Mutating a nanobody against a winged helix DNA-binding protein

The surface this nanobody covers on its target, a winged helix DNA-binding domain-containing protein, runs from one face of a helix along the neighbouring β-strands to a loop. It mixes charged side chains with hydrophobic patches and exposed backbone.

Target sequence: MYNELDPVLSTPVRLAVVSALIKMKQADFSYLMEITKTTQGNLSHQLKKLNEAEYIEVIKTFKGNYPHTICKLTAKGRKAFEKYVEDIKKYLHL

Starting nanobody: QVQLVETGGGLVQPGGSLRLSCTASGFISKFSSTTWYRQAPGKQRELVAVINSFDGKTNYTDSVRGRFTISRDNTKNMVYLQMNSLKPEDTAVYYCNVIFNDSWGQGTQVTVSS

The predicted pose of the binder on its target:
């Protein structure tokens, strides 16, 4: 059965962010820039979308006196990713 | 987008106190952070204080640590900045925001002068 894929996870950047956070307790903005290979503005936009969907927690703090952003996966985000994986398997004949 | 309204600024003498309030209209994720920034004339806007909605953890820039306290009233969707032991260097327009929100309020002016 070809279920609709979660639109929030159906972009390369948002999928990569959530996929990385499955494996990691947390990731900061710099690391997420590195793995997604996107611009700072686009990453910020995509993190906003993930946060509005309640898939990630965004923690603002300081590193020295500079703003520092840390992301963590929520329980809702983890469940959404697990469902996405099961749904996409049908498309890939797995 | 969230619309923010800051209130509570004013003129105060050095050593005085003010309490700023931030009201928000629109959706705010419980997994977000609320921030206070300030901008003095001719300077860049700087992050002053943060409160994380999920765990209530707070953090501050060094120049205000121990003097300013950020807090949240979940029942009223309000965030506050209690500012004690105010110094002339704290003179600025103060803005609140939520992380990744592109809209800014008009801010509230805090002036610390004898």
């Amino acid at each position: 059965m070809y279920n609709e894929l979660d639109p929030v996870l159906s972009t390369p950047v948002r999928l990569a962010v959530v996929s990385a956070l499955i494996k990691m307790k947390q990731a900061d903005f710099s690391y997420l820039m590195e793995i997604t290979k996107t611009t700072q503005g686009n990453l910020s936009h995509q993190l906003k979308k993930l946060n509005e969907a309640e898939y990630i927690e965004v923690i603002k703090t300081f590193k020295g006196n500079y703003p520092h952003t840390i992301c963590k996966l929520t329980a809702k985000g983890r469940k959404a990713f697990e469902k996405y994986v099961e749904d996409i398997k049908k498309y890939l004949h797995l | 987008q969230v619309q923010l309204v800051e209130t509570g600024g004013g003129l105060v003498q050095p050593g005085g106190s003010l309490r700023l309030s931030c009201t928000a209209s629109g959706f705010i994720s419980k997994f977000s952070s609320t921030t206070w920034y300030r901008q003095a004339p001719g300077k860049q806007r700087e992050l002053v204080a943060v409160i994380n909605s999920f765990d209530g953890k707070t953090n501050y820039t060094d120049s205000v640590r121990g003097r300013f306290t950020i807090s949240r009233d979940n029942t009223k969707n309000m965030v506050y900045l209690q500012m004690n032991s105010l110094k002339p260097e704290d003179t600025a327009v103060y803005y609140c925001n939520v992380i990744f929100n592109d809209s800014w309020g008009q801010g509230t002016q805090v002036t610390v002068s004898s």

All structures and effects described here come from computation, and none has been measured at the bench. Residues are numbered sequentially along each chain, not by an antibody scheme. Every mutation is in the binder, and each mutant is compared with its parent, the best design so far.

1. Is the F100G mutant predicted to bind more strongly than the parent? No, it is predicted to be far weaker. In the parent, Phe100 of CDR3 rests against target Ser44, Leu47, Lys48 and Val58, where helix meets strand. With glycine there is no reliable binding pose, probably because nothing is left to cover this patch.

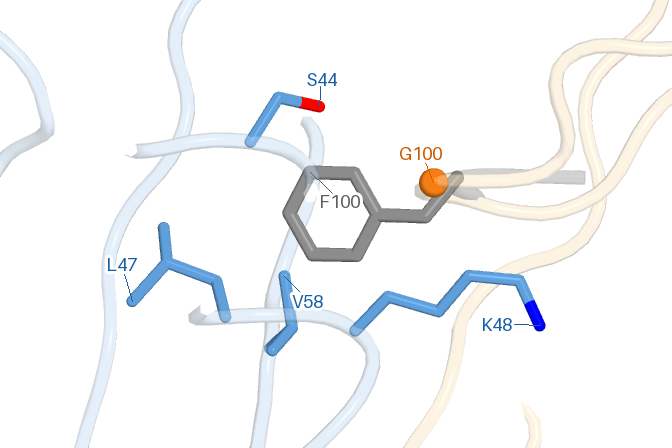
F100G beside target Ser44, Leu47, Lys48 and Val58, with the old residue in gray, the new in orange and the target's in blue. Throughout, dashed lines are the polar contacts of just the one model drawn; some don't hold up in repeat predictions, and the text doesn't count them.

2. How does N52R affect the computed favourability of binding? It goes up. Asn52 in CDR2 touches target Ile59 and hydrogen-bonds to the Lys60 backbone. Arginine trades that bond for a salt bridge with target Glu57 and stays on Ile59, though near the like-charged Lys72. Binder Ser29 and Ser33 lose some contacts. The gain may come from the charge pair or simply from a larger side chain over Ile59. This mutant becomes the parent.

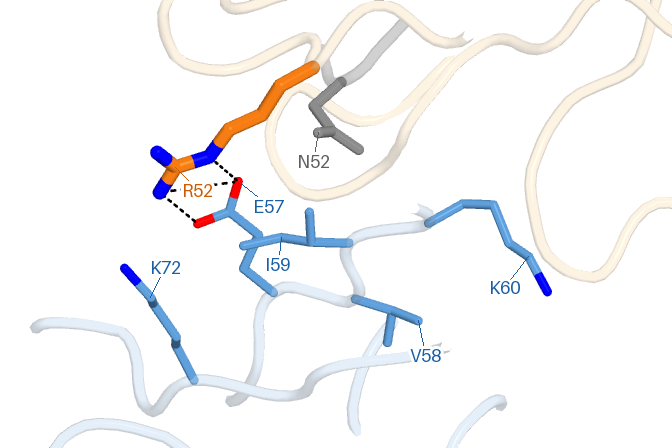
N52R with target Glu57, Ile59, Lys60 and Lys72.

3. True or false: S32G is expected to favor binding? False; predicted binding is about the same. Ser32 in CDR1 only grazes target Val58, and glycine only grazes Val58 and Asn51, so the side chain seems to contribute little. The parent is kept.

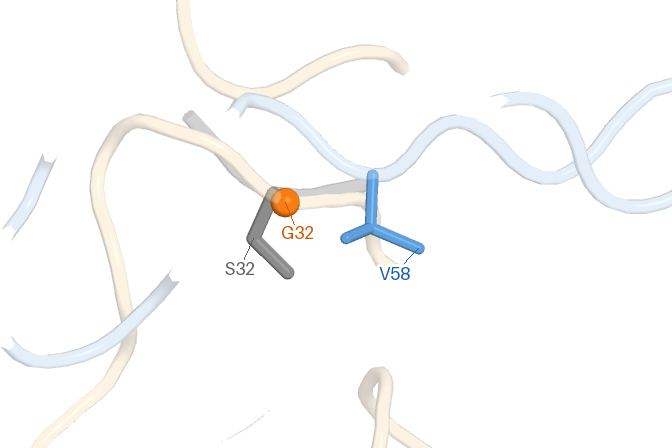
S32G beside target Val58.

4. Would N59W help or hurt the modelled interaction? It hurts badly. Asn59 in CDR2 hydrogen-bonds to target Thr61 and lies against Phe62. The tryptophan mutant cannot be placed with confidence, which suggests that its wide, rigid ring does not fit here.

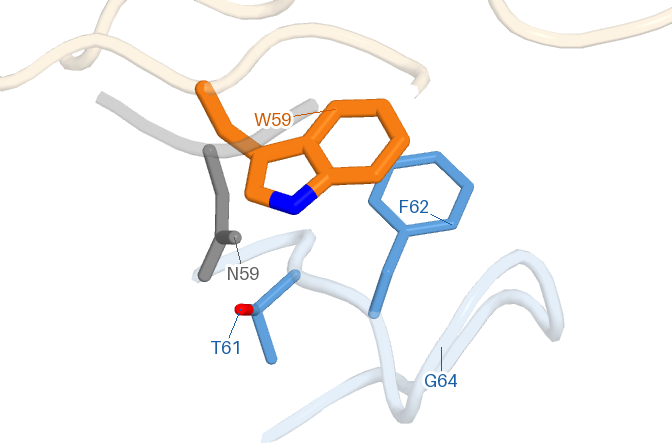
N59W with target Thr61, Phe62 and Gly64.

5. Is V50Q predicted to make a poorer binder? Yes, a much poorer one. Val50 in CDR2 presses against target Lys60, and the mutant finds no convincing pose. Lysine has a long hydrocarbon stem, which a compact nonpolar neighbour probably suits better than a longer, polar glutamine.

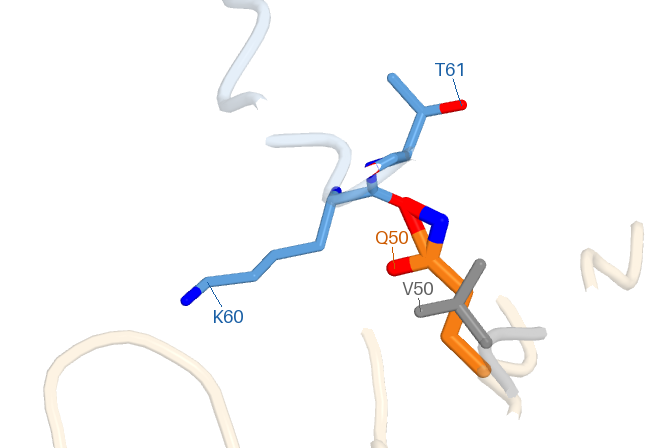
V50Q near target Lys60 and Thr61.

6. Do S33D, T35V, F100Y and D102S together give a stronger predicted binder? No, a weaker one. The nanobody settles in a different pose, and its residues 33 and 35 leave target Lys60. Asp33 now bonds to target Ser30 and His68 but sits near the like-charged Asp28, while Tyr100 lies on target Gln26, Ala27, Asp28 and Ile70. No single mutation can be blamed.

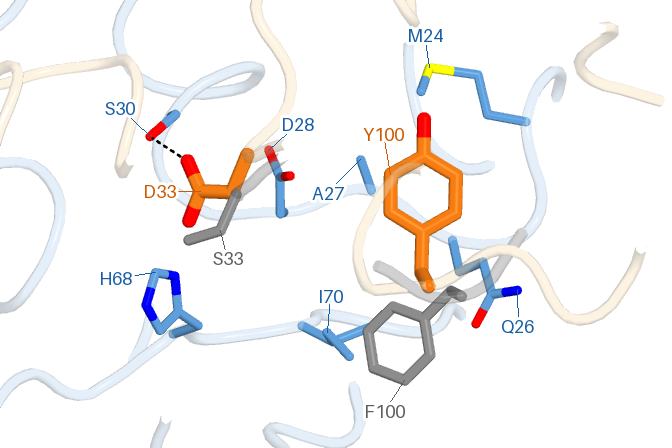
F100Y and S33D with target Gln26, Asp28, Ser30 and His68, the parent overlaid on the mutant's pose.

7. What does N59S do to the computed favourability of binding? It leaves it essentially unchanged. Serine keeps the contact with target Phe62 and gives up the hydrogen bond to target Thr61, so that bond appears dispensable. The parent retains Asn59.

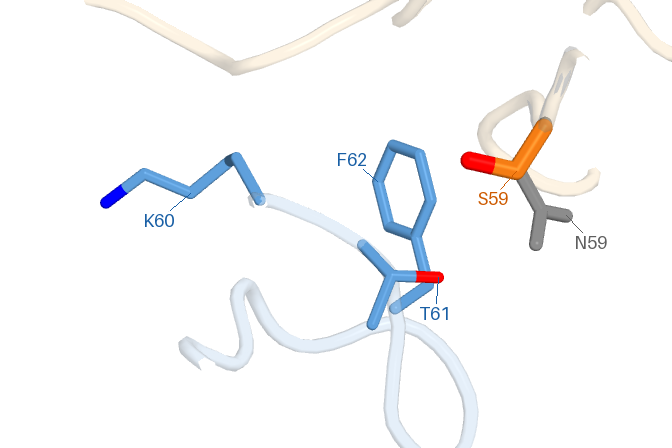
N59S with target Lys60, Thr61 and Phe62.

8. True or false: F100E is expected to favor binding? False; it is predicted to disfavor binding strongly. The parent's ring covers target Leu47, Lys48, Asn51 and Val58, whereas glutamate yields no dependable pose. Although it could in principle pair with Lys48, burying a charge against leucine and valine is probably too costly.

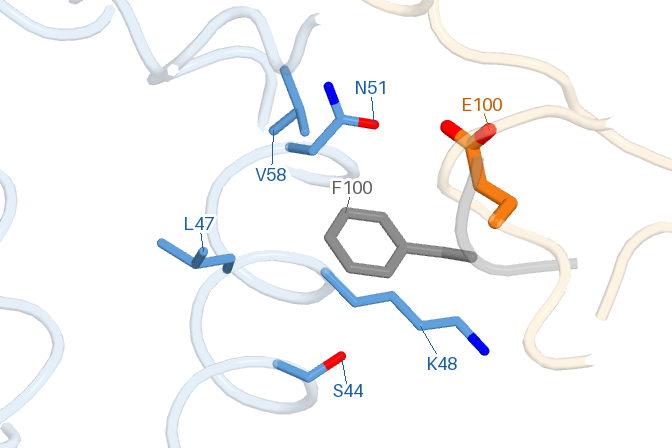
F100E with target Leu47, Lys48, Asn51 and Val58.

9. Would K30Y help or hurt the modelled interaction? It hurts a great deal. Lys30 in CDR1 only brushes target Glu57, and tyrosine only brushes Glu54. Elsewhere, binder Ser29 regains target Asn51, and Phe100 shifts from Asn51 to Ser44. These small changes do not explain so large a loss.

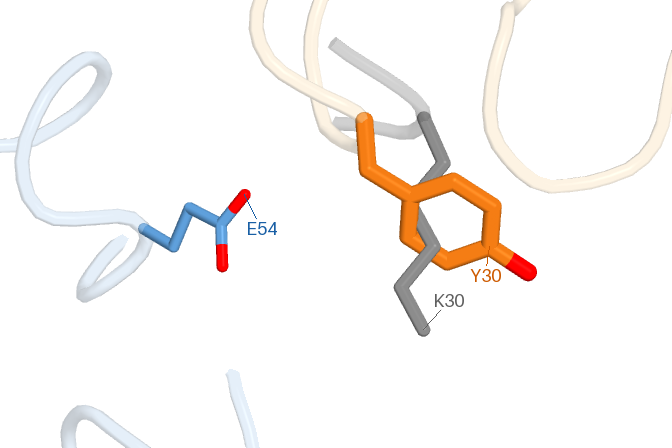
K30Y beside target Glu54.

10. Is the S33P mutant a poorer predicted binder than the parent? Yes, far poorer. Ser33 in CDR1 hydrogen-bonds to the backbone of target Lys60. Proline touches target Val58 and Lys60 but has no donor for that bond, and binder Thr35 loses its contact with Lys60. The missing hydroxyl and the constrained backbone may both matter.

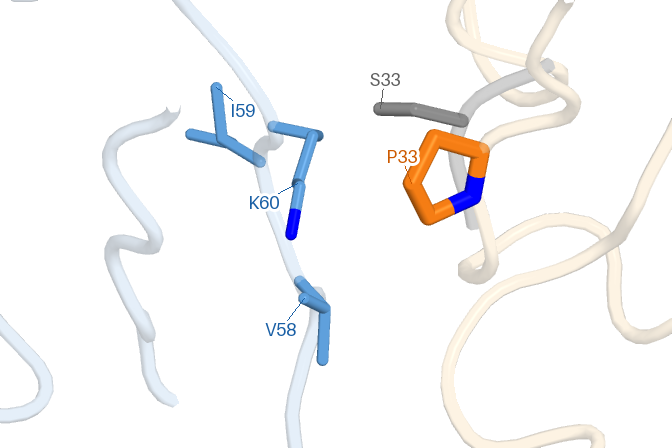
S33P with target Val58, Ile59 and Lys60.

11. Is F31D predicted to strengthen binding? No, to weaken it greatly. Phe31 in CDR1 lays its ring against target Glu54, Glu57 and Thr74, while its backbone bonds to Asn51 and Val58. The mutant has no trustworthy pose, plausibly because aspartate removes the ring and brings a negative charge between two glutamates.

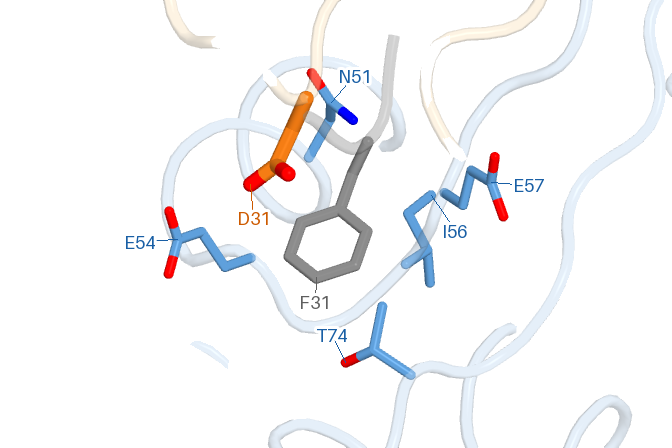
F31D overlaid on the parent's pose, with target Asn51, Glu54, Glu57 and Thr74.

12. How does the computed favourability of binding respond to F54Y? It goes down. Either ring at this CDR2 position makes only glancing contact with target Glu57, and binder Phe100 exchanges target Asn51 for Ser44. The contacts offer no clear reason for the decline.

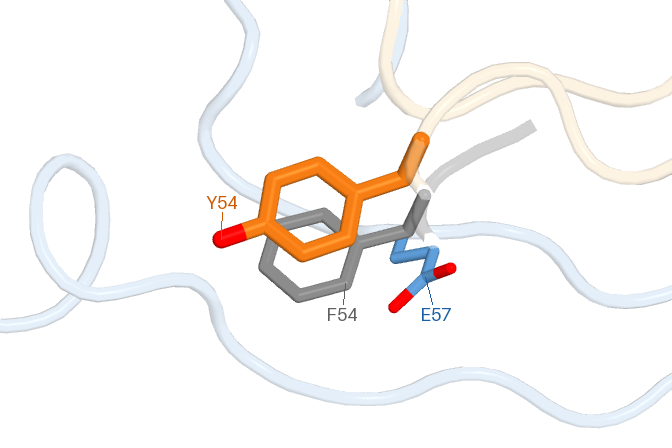
F54Y beside target Glu57.

13. True or false: combining F27V, T35D, N59R and F100I is expected to favor binding? False; predicted binding is far worse. Arg59 keeps the contacts of asparagine, Ile100 still covers the helix patch, and Val27 loses only a faint contact. However, Asp35 scarcely reaches target Lys60, and binder Leu47 lets go of it. Looser packing around that lysine may contribute, but the mutations' effects cannot be separated.

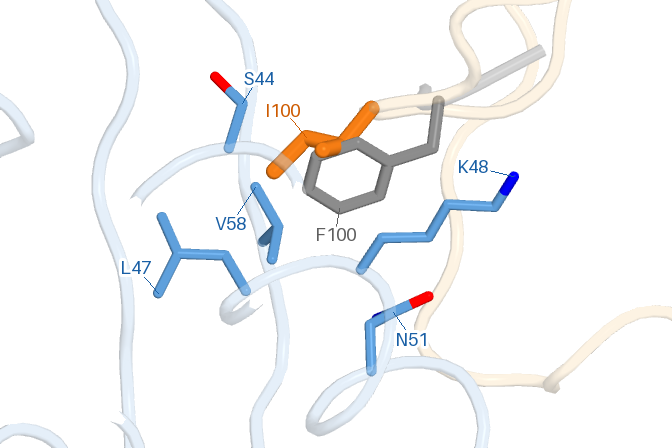
F100I with target Ser44, Leu47, Lys48 and Val58.

14. Would K30S, F31T, R52F and F100H together help or hurt the modelled interaction? They hurt severely, leaving no credible pose. The mutant replaces the phenyl rings at 31 and 100 and removes the charge that pairs with target Glu57. Any of the four changes could contribute.

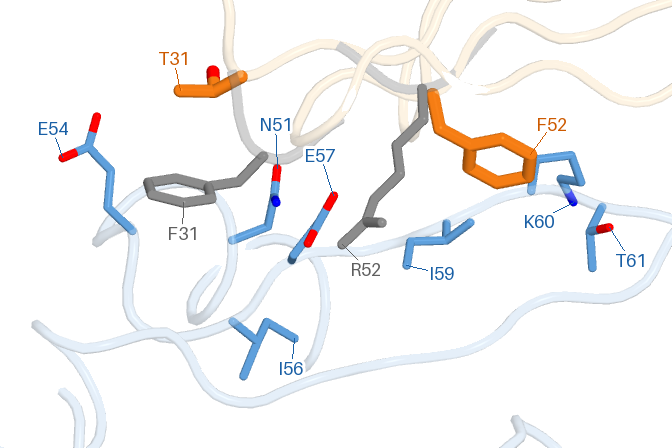
F31T and R52F overlaid on the parent's pose, with target Glu54, Glu57 and Ile59.

15. Is F31Y predicted to make a poorer binder? No, a better one. Tyrosine preserves the packing against target Glu54, Glu57 and Thr74 and the backbone bonds to Asn51 and Val58. Farther off, binder Asp62 gains a hydrogen bond to target Asn65. A hydroxyl may suit the ring's polar surroundings, though it shows no new bond of its own. The parent now carries N52R and F31Y.

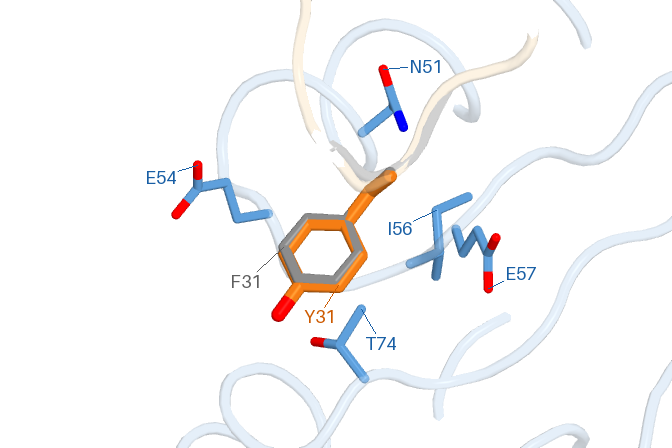
F31Y with target Asn51, Glu54, Glu57 and Thr74.

16. Is the F54S mutant a stronger predicted binder than this parent? No, it is weaker. Serine makes a hydrogen bond to target Glu57, which phenylalanine hardly reaches, but binder Ser33 loses its bond to the target Lys60 backbone. The ring may help shape the binder's loops in a way that a new polar contact cannot replace.

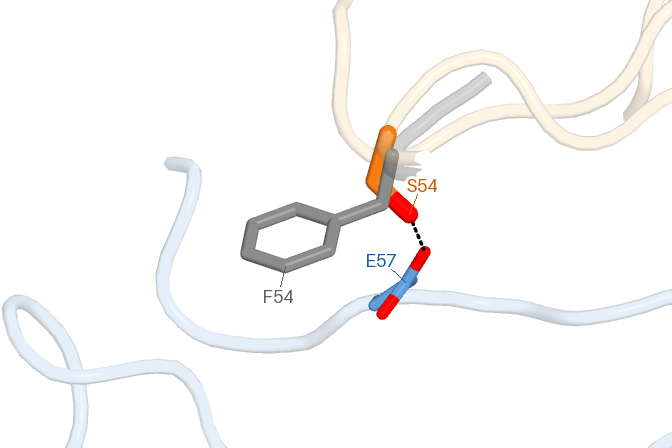
F54S beside target Glu57.

17. How do S33T, T34M, S53N and I99V together affect the computed favourability of binding? It rises. Thr33 bonds to the backbone of target Val58 as well as Lys60, and also leans on Lys60. Val99 in CDR3 touches both, as isoleucine does, while Met34 and Asn53 make no lasting target contact. Binder Phe100 gains target Phe29 and Ser44 but leaves Asn51, and Asp62 loses its recent bond. Threonine's closer fit is a plausible contributor, but the credit belongs to the set, and all four pass into the parent.

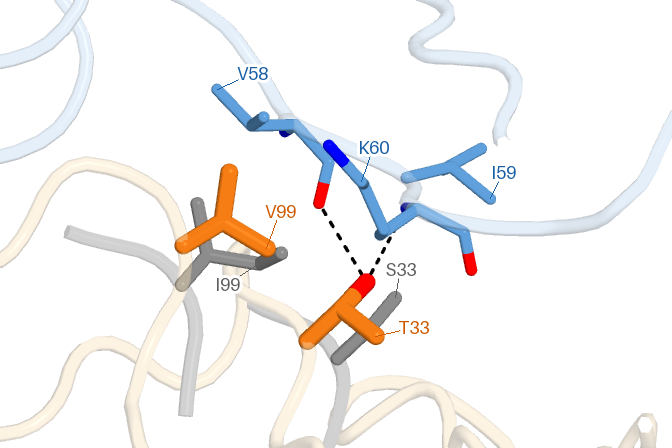
S33T and I99V with target Val58, Ile59 and Lys60.

18. True or false: Y31F, T33I, R52L and N59Q together are expected to favor binding? False; they are predicted to disfavor it heavily, and no reliable pose emerges. Isoleucine lacks the hydroxyl with which Thr33 bonds to the target backbone, and leucine cannot pair with target Glu57, but neither change is tested alone.

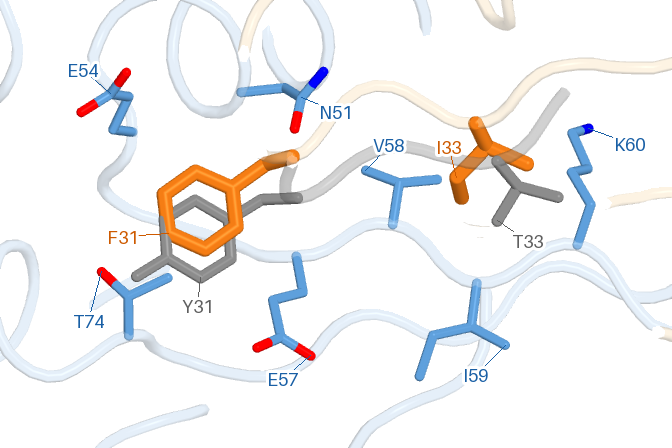
Y31F and T33I with target Glu54, Glu57, Val58 and Lys60.

19. Would R52I help or hurt the modelled interaction? Neither, really. Isoleucine stays against target Ile59, losing both the salt bridge to Glu57 and the like-charge encounter with Lys72, while binder Phe54 settles onto Glu57. These changes may offset one another, or packing on Ile59 may matter more than charge. Arg52 stays.

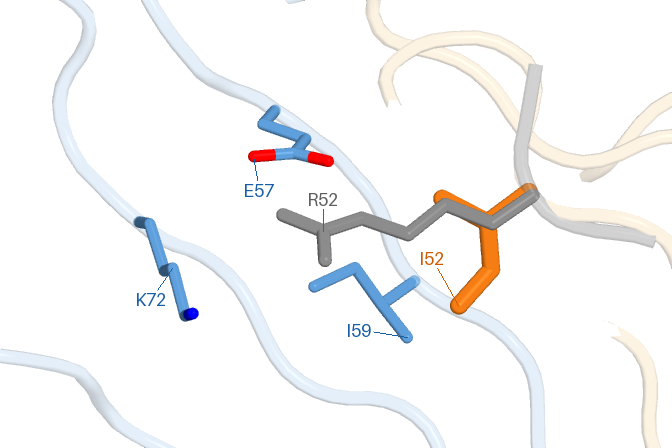
R52I with target Glu57, Ile59 and Lys72.

The best design is mutant 17, which carries F31Y, S33T, T34M, N52R, S53N and I99V. Its interface is modelled with confidence, and it is predicted to bind far better than the starting nanobody.

Final sequence: QVQLVETGGGLVQPGGSLRLSCTASGFISKYSTMTWYRQAPGKQRELVAVIRNFDGKTNYTDSVRGRFTISRDNTKNMVYLQMNSLKPEDTAVYYCNVVFNDSWGQGTQVTVSS

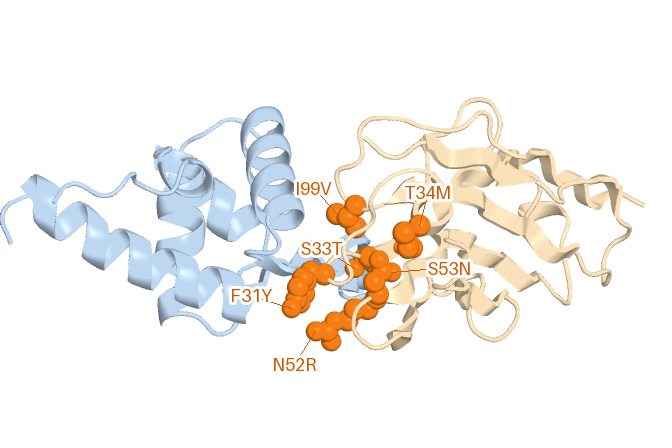
The final complex, with the target in pale blue, the binder in pale orange and side chains that differ from the start as orange spheres.

The predictions favor a binder that holds the target strand from Glu57 to Phe62 and places two aromatic rings beside it. Binder position 31 does best with tyrosine against target Glu54, Glu57 and Thr74, and position 100 with phenylalanine over target Leu47 and Val58. Position 33 suits a small hydroxyl side chain, serine or threonine, that can bond to the strand's backbone. Binder Thr35, Leu47, Val50 and Val99 surround target Lys60 with uncharged packing. Position 52 accepts arginine or isoleucine over target Ile59, and position 59 accepts asparagine or serine beside target Phe62.

The predictions disfavor acids at 31 or 100, glycine at 100, proline at 33, glutamine at 50 and tryptophan at 59. They also favor keeping binder Lys30 and Phe54, even though both make little contact with the target.